Engineer: The target is a LysR substrate binding domain-containing protein from Pseudomonadota: MVNRLSAQFCPEYFPWQHADGQSMPWLIAIRMGELADSSLLSRRLPPYQIGCYASPEYLSRCTPPEHSNDLIGHKTINLRYQNTGQLFRWPFRVGEREIEIVPSSTIIVEASEAVIAAITAGAGIGMAANFMVASLVRDKKLVPVLADFAIERRNISAVWHESRRSNPAVRAFLDHMLKHL

The starting minibinder is: MKLNKENLESKLVFGVLDSKNPELIEVFRYMFKEFARRYFEGMPYIARSYDKDGVFIFEYELIEE

This is the structural model for those sequences.
């Protein structure tokens, strides 16, 4: 099965407003930071981590990296964002700071699913959110790499309008996220 | 809990507010897809992004082959 992303860029098509009579075209949304609209209900999501992973098979063929600087000697799989065309800049926690590295990658893909497939197949080291690979790590098909450098993303909330307070799809989505993050 | 198409409009629309963060967009695109796949087999869905003022920036639709 091949997932395809179809992007439509329409900056002036649906201007978003927070005034009376404002349209809420989405069932539920994700927001980082503080909410500006008091008519929205919200639920703070658990934090998640962004980190490096590789298959045990790949790691059996090399010396695993011990620092982000060691990535220069490894095969890496990177992501190009479809909406911007930019390469993913790999975040690492170093002490109290976040640094970003763009490794020289031999494989560049356009979706996280493809990153995960490539690293699971032993093509190299790639980054993913921990919840994306949780089952693969549990099943020992992937192993965390540079775990001490993994970065945590927090202050993320799900938001939805009061008119959807009892909507079963909203409830199902929240339960899904809280179970899998 | 499982939902069916009778409980929803013809499309699922999800948002990512503060869309200048492409990492956040990609992470939650993945999450929205996994949710839709689990609960709404075959139903088309859309992810949209908005800036901090609520102005629409882009949308994409995940399409299965």
């Amino acid at each position: 099965m091949v997932n395809r992303l179809s992007a439509q860029f329409c900056p002036e098509y649906f201007p978003w407003q927070h005034a009376d009579g404002q349209s809420m075209p989405w069932l539920i949304a994700i927001r980082m930071g503080e909410l500006a609209d008091s008519s929205l209900l919200s639920r703070r999501l658990p934090p998640y981590q962004i980190g490096c992973y590789a298959s045990p098979e790949y790691l059996s063929r090399c010396t695993p990296p011990e620092h982000s600087n060691d990535l220069i000697g490894h095969k890496t799989i990177n992501l190009r964002y479809q909406n911007t065309g930019q390469l993913f800049r790999w975040p690492f926690r170093v002490g109290e700071r976040e640094i970003e590295i763009v490794p020289s990658s031999t494989i560049i893909v356009e979706a996280s699913e493809a990153v995960i497939a490539a690293i699971t197949a032993g093509a190299g080291i790639g980054m993913a959110a921990n919840f994306m690979v949780a089952s693969l790590v549990r099943d020992k098909k992937l192993v965390p790499v540079l775990a001490d450098f993994a970065i945590e993303r927090r202050n993320i909330s799900a938001v939805w309008h009061e008119s959807r307070r009892s909507n079963p799809a909203v409830r199902a989505f929240l339960d899904h996220m809280l179970k899998h993050l | 809990m499982k939902l069916n198409k009778e409980n929803l409009e013809s499309k699922l629309v999800f948002g990512v507010l503060d869309s200048k963060n492409p990492e956040l967009i990609e992470v939650f695109r993945y999450m929205f897809k996994e949710f839709a796949r689990r609960y709404f087999e075959g139903m088309p869905y859309i992810a949209r992004s908005y800036d901090k003022d609520g102005v629409f920036i882009f949308e994409y639709e995940l399409i299965e082959e």

Analyst: All structures and binding outcomes here are computed predictions, not measurements.

Engineer: The first step is D18->N + E65->D, in binder loops. D18 grazes target R31 and M32, and E65 rests on target V2. Good idea or bad?

Analyst: Neither, really. Predicted binding holds steady, so the starting design remains the parent, the one we build on. N18 contacts target R31 and hydrogen-bonds to M32's backbone, while D65 moves to target M1. These contacts bring no evident net gain.

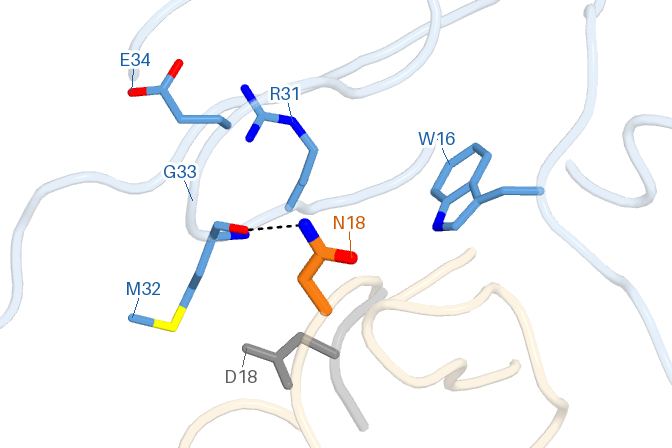
D18->N, with the old side chain gray, the new one orange, and target residues including R31 and M32 blue. Throughout, dashed lines are the polar contacts of just the one model drawn; the text counts only contacts that most of the models share.

Engineer: Next is P22->D + V55->N. Helix residue P22 lies against target Y81, and strand residue V55 brushes target W16. True or false: predicted binding weakens.

Analyst: False; it is predicted to tighten, and this becomes the parent. D22 keeps target Y81 and hydrogen-bonds to N83 and T84, while N55 makes no lasting contact. Aspartate plausibly suits that polar loop, though the pair doesn't isolate its effect.

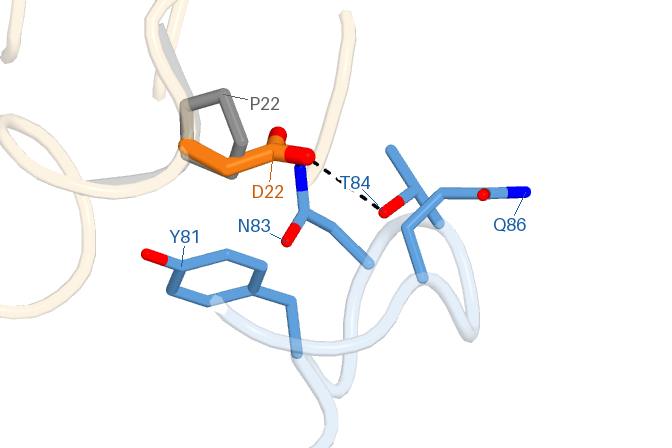
P22->D beside target Y81, N83 and T84.

Engineer: Binder helix residue E26 touches target L79 and Y81 and hydrogen-bonds to S112, near the like-charged E113. Would E26->I disrupt binding?

Analyst: Yes, severely, in the prediction. No reliable pose emerges. Isoleucine cannot make those hydrogen bonds, which probably matter more than the nearby repulsion.

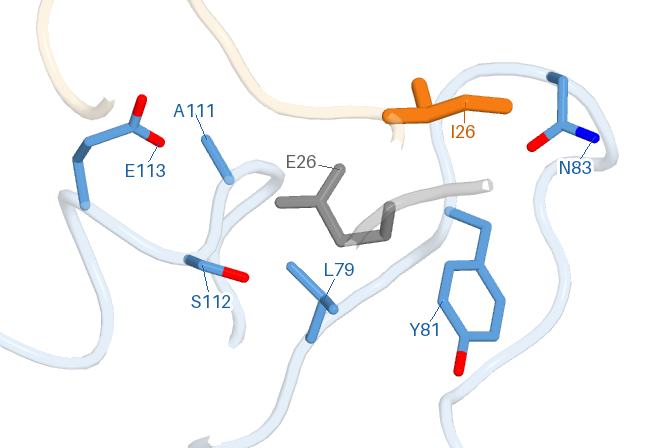
E26->I overlaid on the parent's pose, near target L79, Y81 and S112.

Engineer: In the binder helix, R29 forms a salt bridge with target E113, and F35 lies against target A172, F173 and H176. Which way does binding move with R29->K + F35->L?

Analyst: Downward, as modelled. The pose shifts, K29 trades the bridge for a hydrogen bond to target Q82, and the smaller L35 loses target A172. Either loss could be responsible.

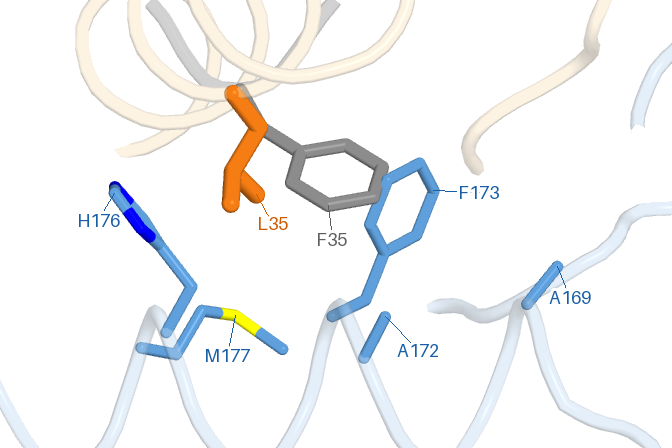
F35->L beside target A172, F173 and H176.

Engineer: Binder loop residue L17 touches target W26 and A29 and pairs backbones with I30. Helix residue F40 grazes target A169. Is L17->W + F40->M harmful or helpful?

Analyst: Very harmful, the prediction suggests, leaving no dependable pose. Tryptophan may be too bulky for the leucine's space, but M40 could contribute.

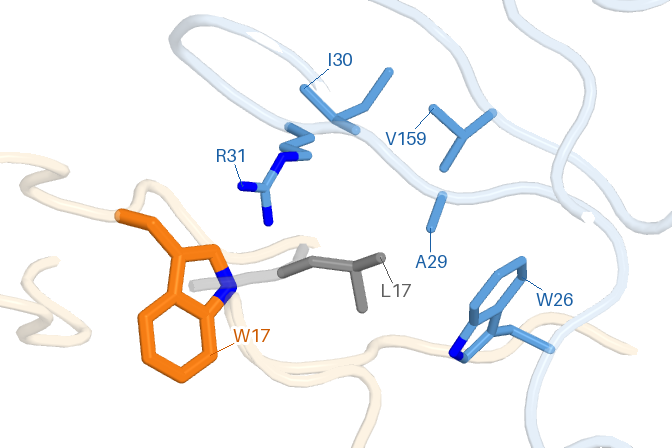
L17->W overlaid on the parent's pose, near target W26, A29 and I30.

Engineer: Binder strand residue V13 contacts target P25 and W26 and pairs backbones with L27. Helix residue M31 meets target F131, M177 and L181. Is V13->S + M31->L a good idea or a bad one?

Analyst: Bad; predicted binding drops. In a shifted pose, S13 keeps the pairing but swaps its packing for a hydrogen bond to target P25's backbone. L31 loses target M177 and gains a backbone hydrogen bond to H176. Reduced nonpolar contact at either site may be the cost.

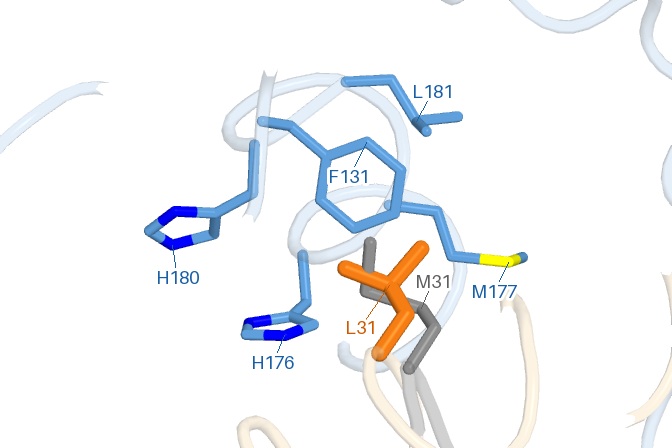
M31->L among target F131, M177 and L181.

Engineer: In the parent, D18 forms a salt bridge with target R31, and D22 hydrogen-bonds to target N83 and T84. True or false: D18->V + D22->G is predicted to bind less tightly.

Analyst: True, and by a wide margin. V18 pairs backbones with target I30 but loses the bridge, and G22 only skims target Y81. The pose shifts, and binder G15 loses its backbone bonds to target I28 and I30. Removing both carboxylates probably costs polar anchors, and glycine may loosen the helix.

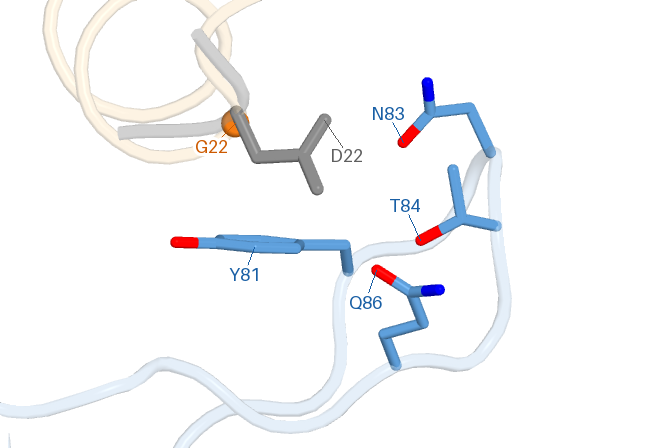
D22->G beside target Y81, N83 and T84.

Engineer: Binder L17 rests on target W26 and A29, and strand residue F58 on target Q82 and N83. Would L17->Y + F58->L disrupt binding?

Analyst: Yes, predicted binding falls sharply, with no trustworthy pose. A large aromatic may again fit poorly at position 17, though a second substitution again clouds the reading.

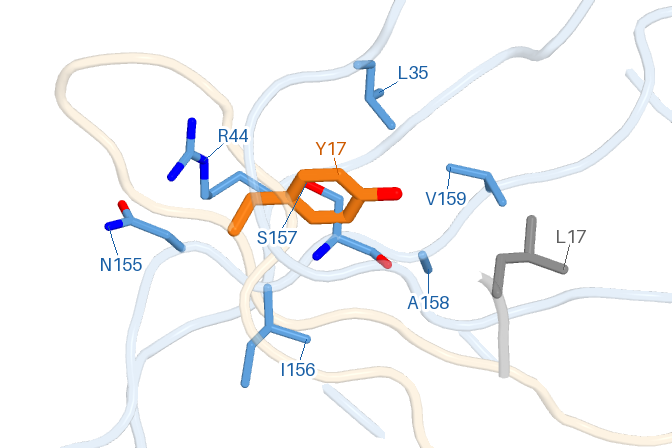
L17->Y overlaid on the parent's pose, with target L35, I156 and V159.

Engineer: Which way does binding move with L17->A alone, trimming the side chain that meets target W26 and A29?

Analyst: Downward, by prediction. The pose shifts, and A17 keeps its backbone bond to target I30 and touches R31, but loses W26 and A29. Leucine seems about the size this spot accommodates.

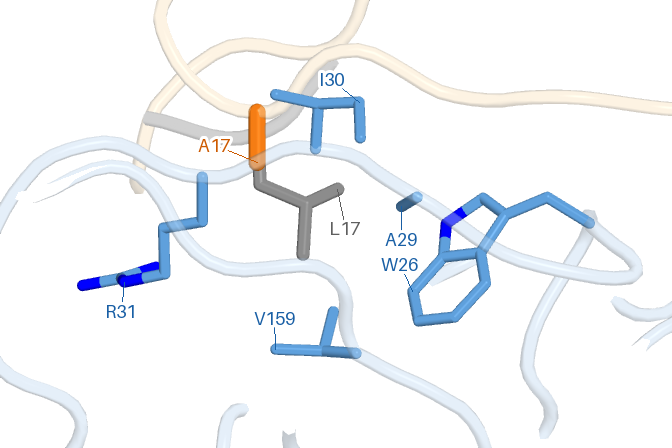
L17->A near target W26, A29, I30 and R31.

Engineer: Binder helix residue L24 nestles against target M32 and I156, while loop residue M43 has no stable contact. Is L24->D + M43->V harmful or helpful?

Analyst: Harmful, according to the model. D24 retains only target M32, V43 stays unengaged, and the binder's first strand changes its backbone pairing as the pose shifts. A charge among nonpolar side chains is the likelier cause.

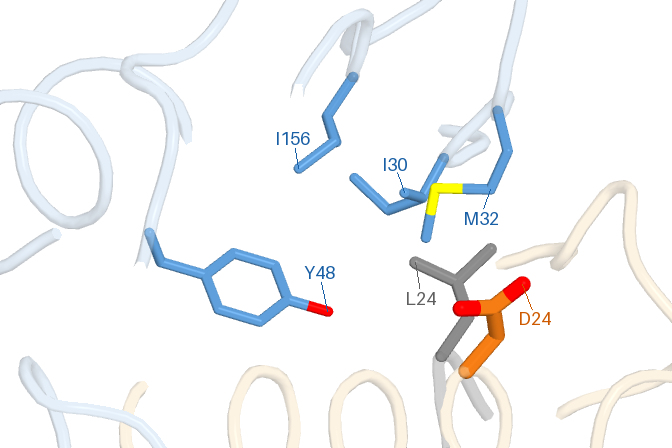
L24->D among target I30, M32, Y48 and I156.

Engineer: D22->I replaces the binder aspartate that contacts target Y81, N83 and T84. Good idea or bad?

Analyst: Bad; computed affinity drops. The pose shifts, and I22 keeps only target Y81. This lone substitution supports the idea that the aspartate's hydrogen bonds matter.

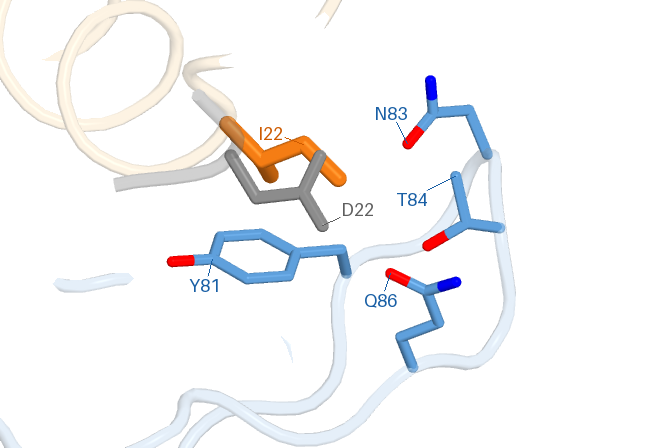
D22->I beside target Y81, N83 and T84.

Engineer: Binder strand residue F56 has no persistent target contact. True or false: F56->Y is predicted to bind less tightly than the parent.

Analyst: False; predicted binding tightens, making this the new parent. Y56 reaches target N83, which binder F58 releases. In the shifted pose, binder E9 hydrogen-bonds to target N167, and binder Y39 moves from target H176 to A169. Tyrosine may suit the polar loop better, or the gain may come from the repositioning.

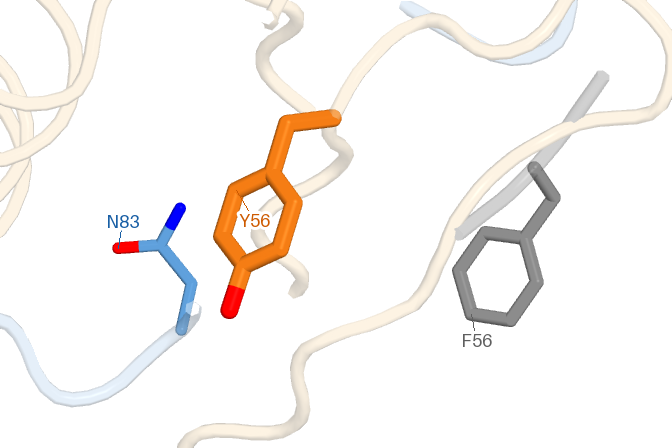
F56->Y near target N83, with the old binder overlaid on the new pose.

Engineer: Binder loop residue K5 makes no lasting contact. Would K5->I disrupt binding?

Analyst: Yes, it is expected to weaken. I5 only brushes target A169, while the pose shifts, binder E9 loses target N167, and binder Y39 returns to target H176. The effect is probably indirect.

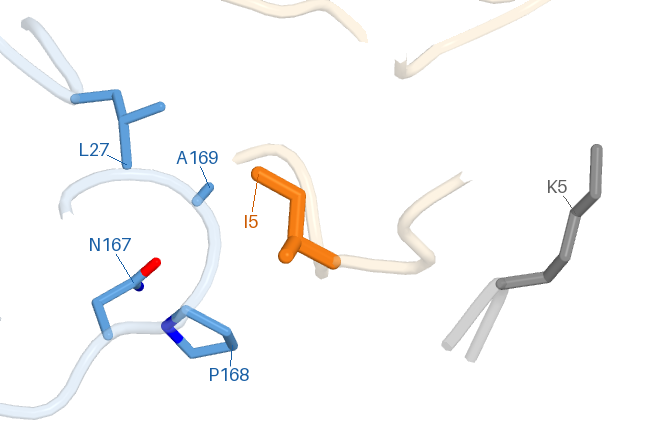
K5->I near target N167 and A169, with the old binder overlaid on the new pose.

Engineer: In the binder helix, I25 grazes target N83, and E26 hydrogen-bonds to target S112's side chain and backbone. Which way does binding move with I25->Y + E26->H?

Analyst: Steeply downward, in the model. The pose shifts and Y25 finds no stable partner. H26 still touches target L79 and Y81 but loses S112. As with isoleucine, the missing hydrogen bonds may explain it, though Y25 could share the blame.

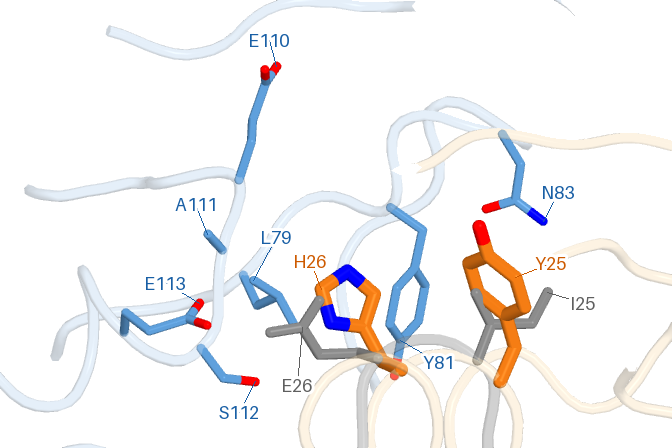
I25->Y + E26->H near target L79, Y81, N83 and S112.

Engineer: Binder strand residue F14 sits against target I28 and F173. Is F14->D harmful or helpful?

Analyst: Very harmful to predicted binding. D14 merely skims target I30 and R31, the pose shifts, and backbone bonds from binder V13 and G15 to target L27 and I28 disappear. The nonpolar ring probably holds the strand in place for pairing.

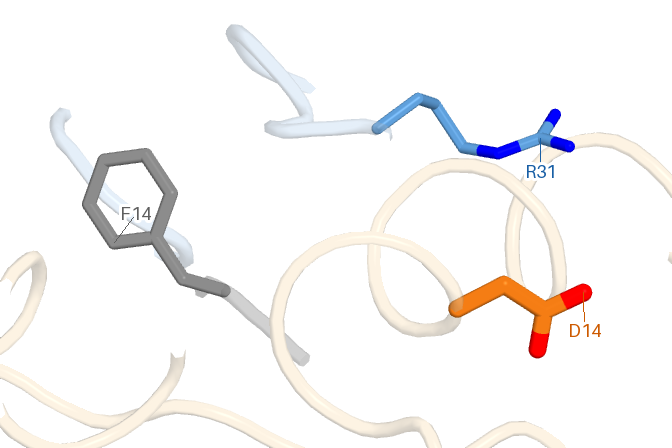
F14->D near target R31, with the old binder overlaid on the new pose.

Engineer: Binder helix residue R38 lightly touches target H176 and H180, and strand residue N55 has no regular partner. Is R38->E + N55->V a good idea or a bad one?

Analyst: Good; predicted affinity rises, and this becomes the parent. E38 hydrogen-bonds to target H176, and the restored V55 grazes target W16 and W26. The new bond may help, as may valine's preference for strands, but the two effects aren't separated.

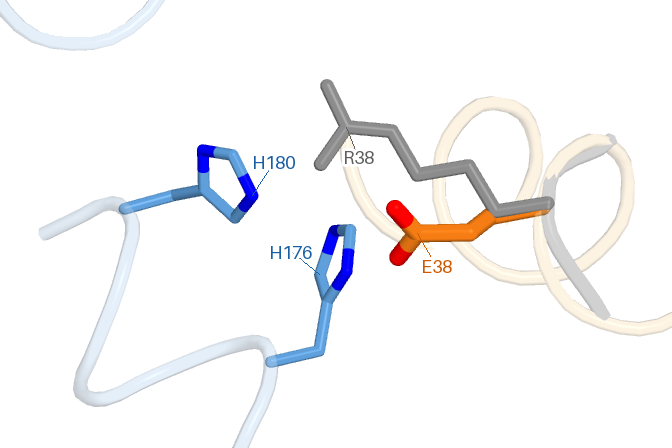
R38->E beside target H176 and H180.

Engineer: Binder V13 contacts target P25, W26 and L27, while loop residue D53 has no consistent contact. True or false: V13->I + D53->M is predicted to bind less tightly.

Analyst: False; modelled binding is roughly equal, so the parent stays. I13 preserves the packing and backbone bond, as befits a similar branched side chain, and M53 remains unengaged.

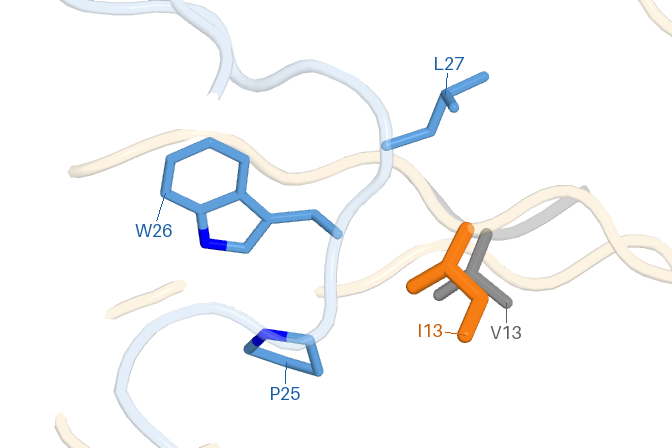
V13->I beside target P25, W26 and L27.

Engineer: Which design comes out best?

Analyst: The one carrying P22->D + R38->E + F56->Y, with position 55 back to valine. It has a confidently modelled interface and is predicted to bind far better than the start: MKLNKENLESKLVFGVLDSKNDELIEVFRYMFKEFAREYFEGMPYIARSYDKDGVYIFEYELIEE

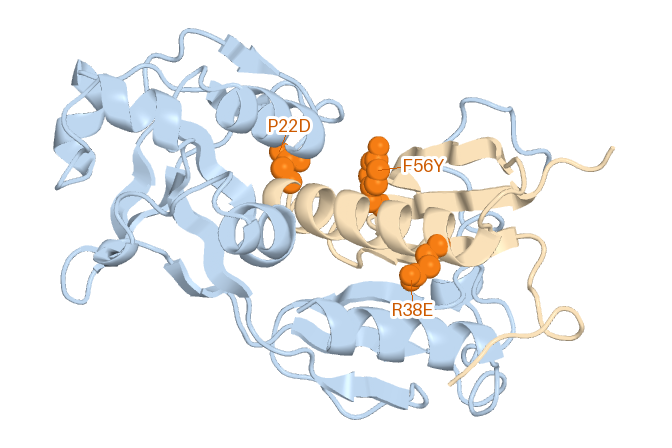
The final complex, with the target pale blue, the binder pale orange, and side chains that differ from the start as orange spheres.

Engineer: What does this target want from a binder?

Analyst: The predictions favor a strand and loop that pair backbones with target L27, I28 and I30, supported by binder valine or isoleucine at 13, phenylalanine at 14 and leucine at 17. They also favor a nonpolar helix face, with binder L24, M31 and F35, each changed only in pairs, beside the untested V27, F28, Y30 and F32.

Around that core, they favor carboxylates with hydrogen-bond partners: binder D22 with target N83 and T84, binder E26 with target S112, and possibly binder E38 with target H176. Binder R29 and K33 complement the charge of target E113, and tyrosine is preferred to phenylalanine at binder position 56.

They argue against aspartate at 14 and probably 24, alanine and probably large aromatics at 17, and giving up the hydrogen bonds at 22 or 26. Even binder positions without lasting contacts need care, since a substitution such as K5->I can shift the pose and lower predicted affinity.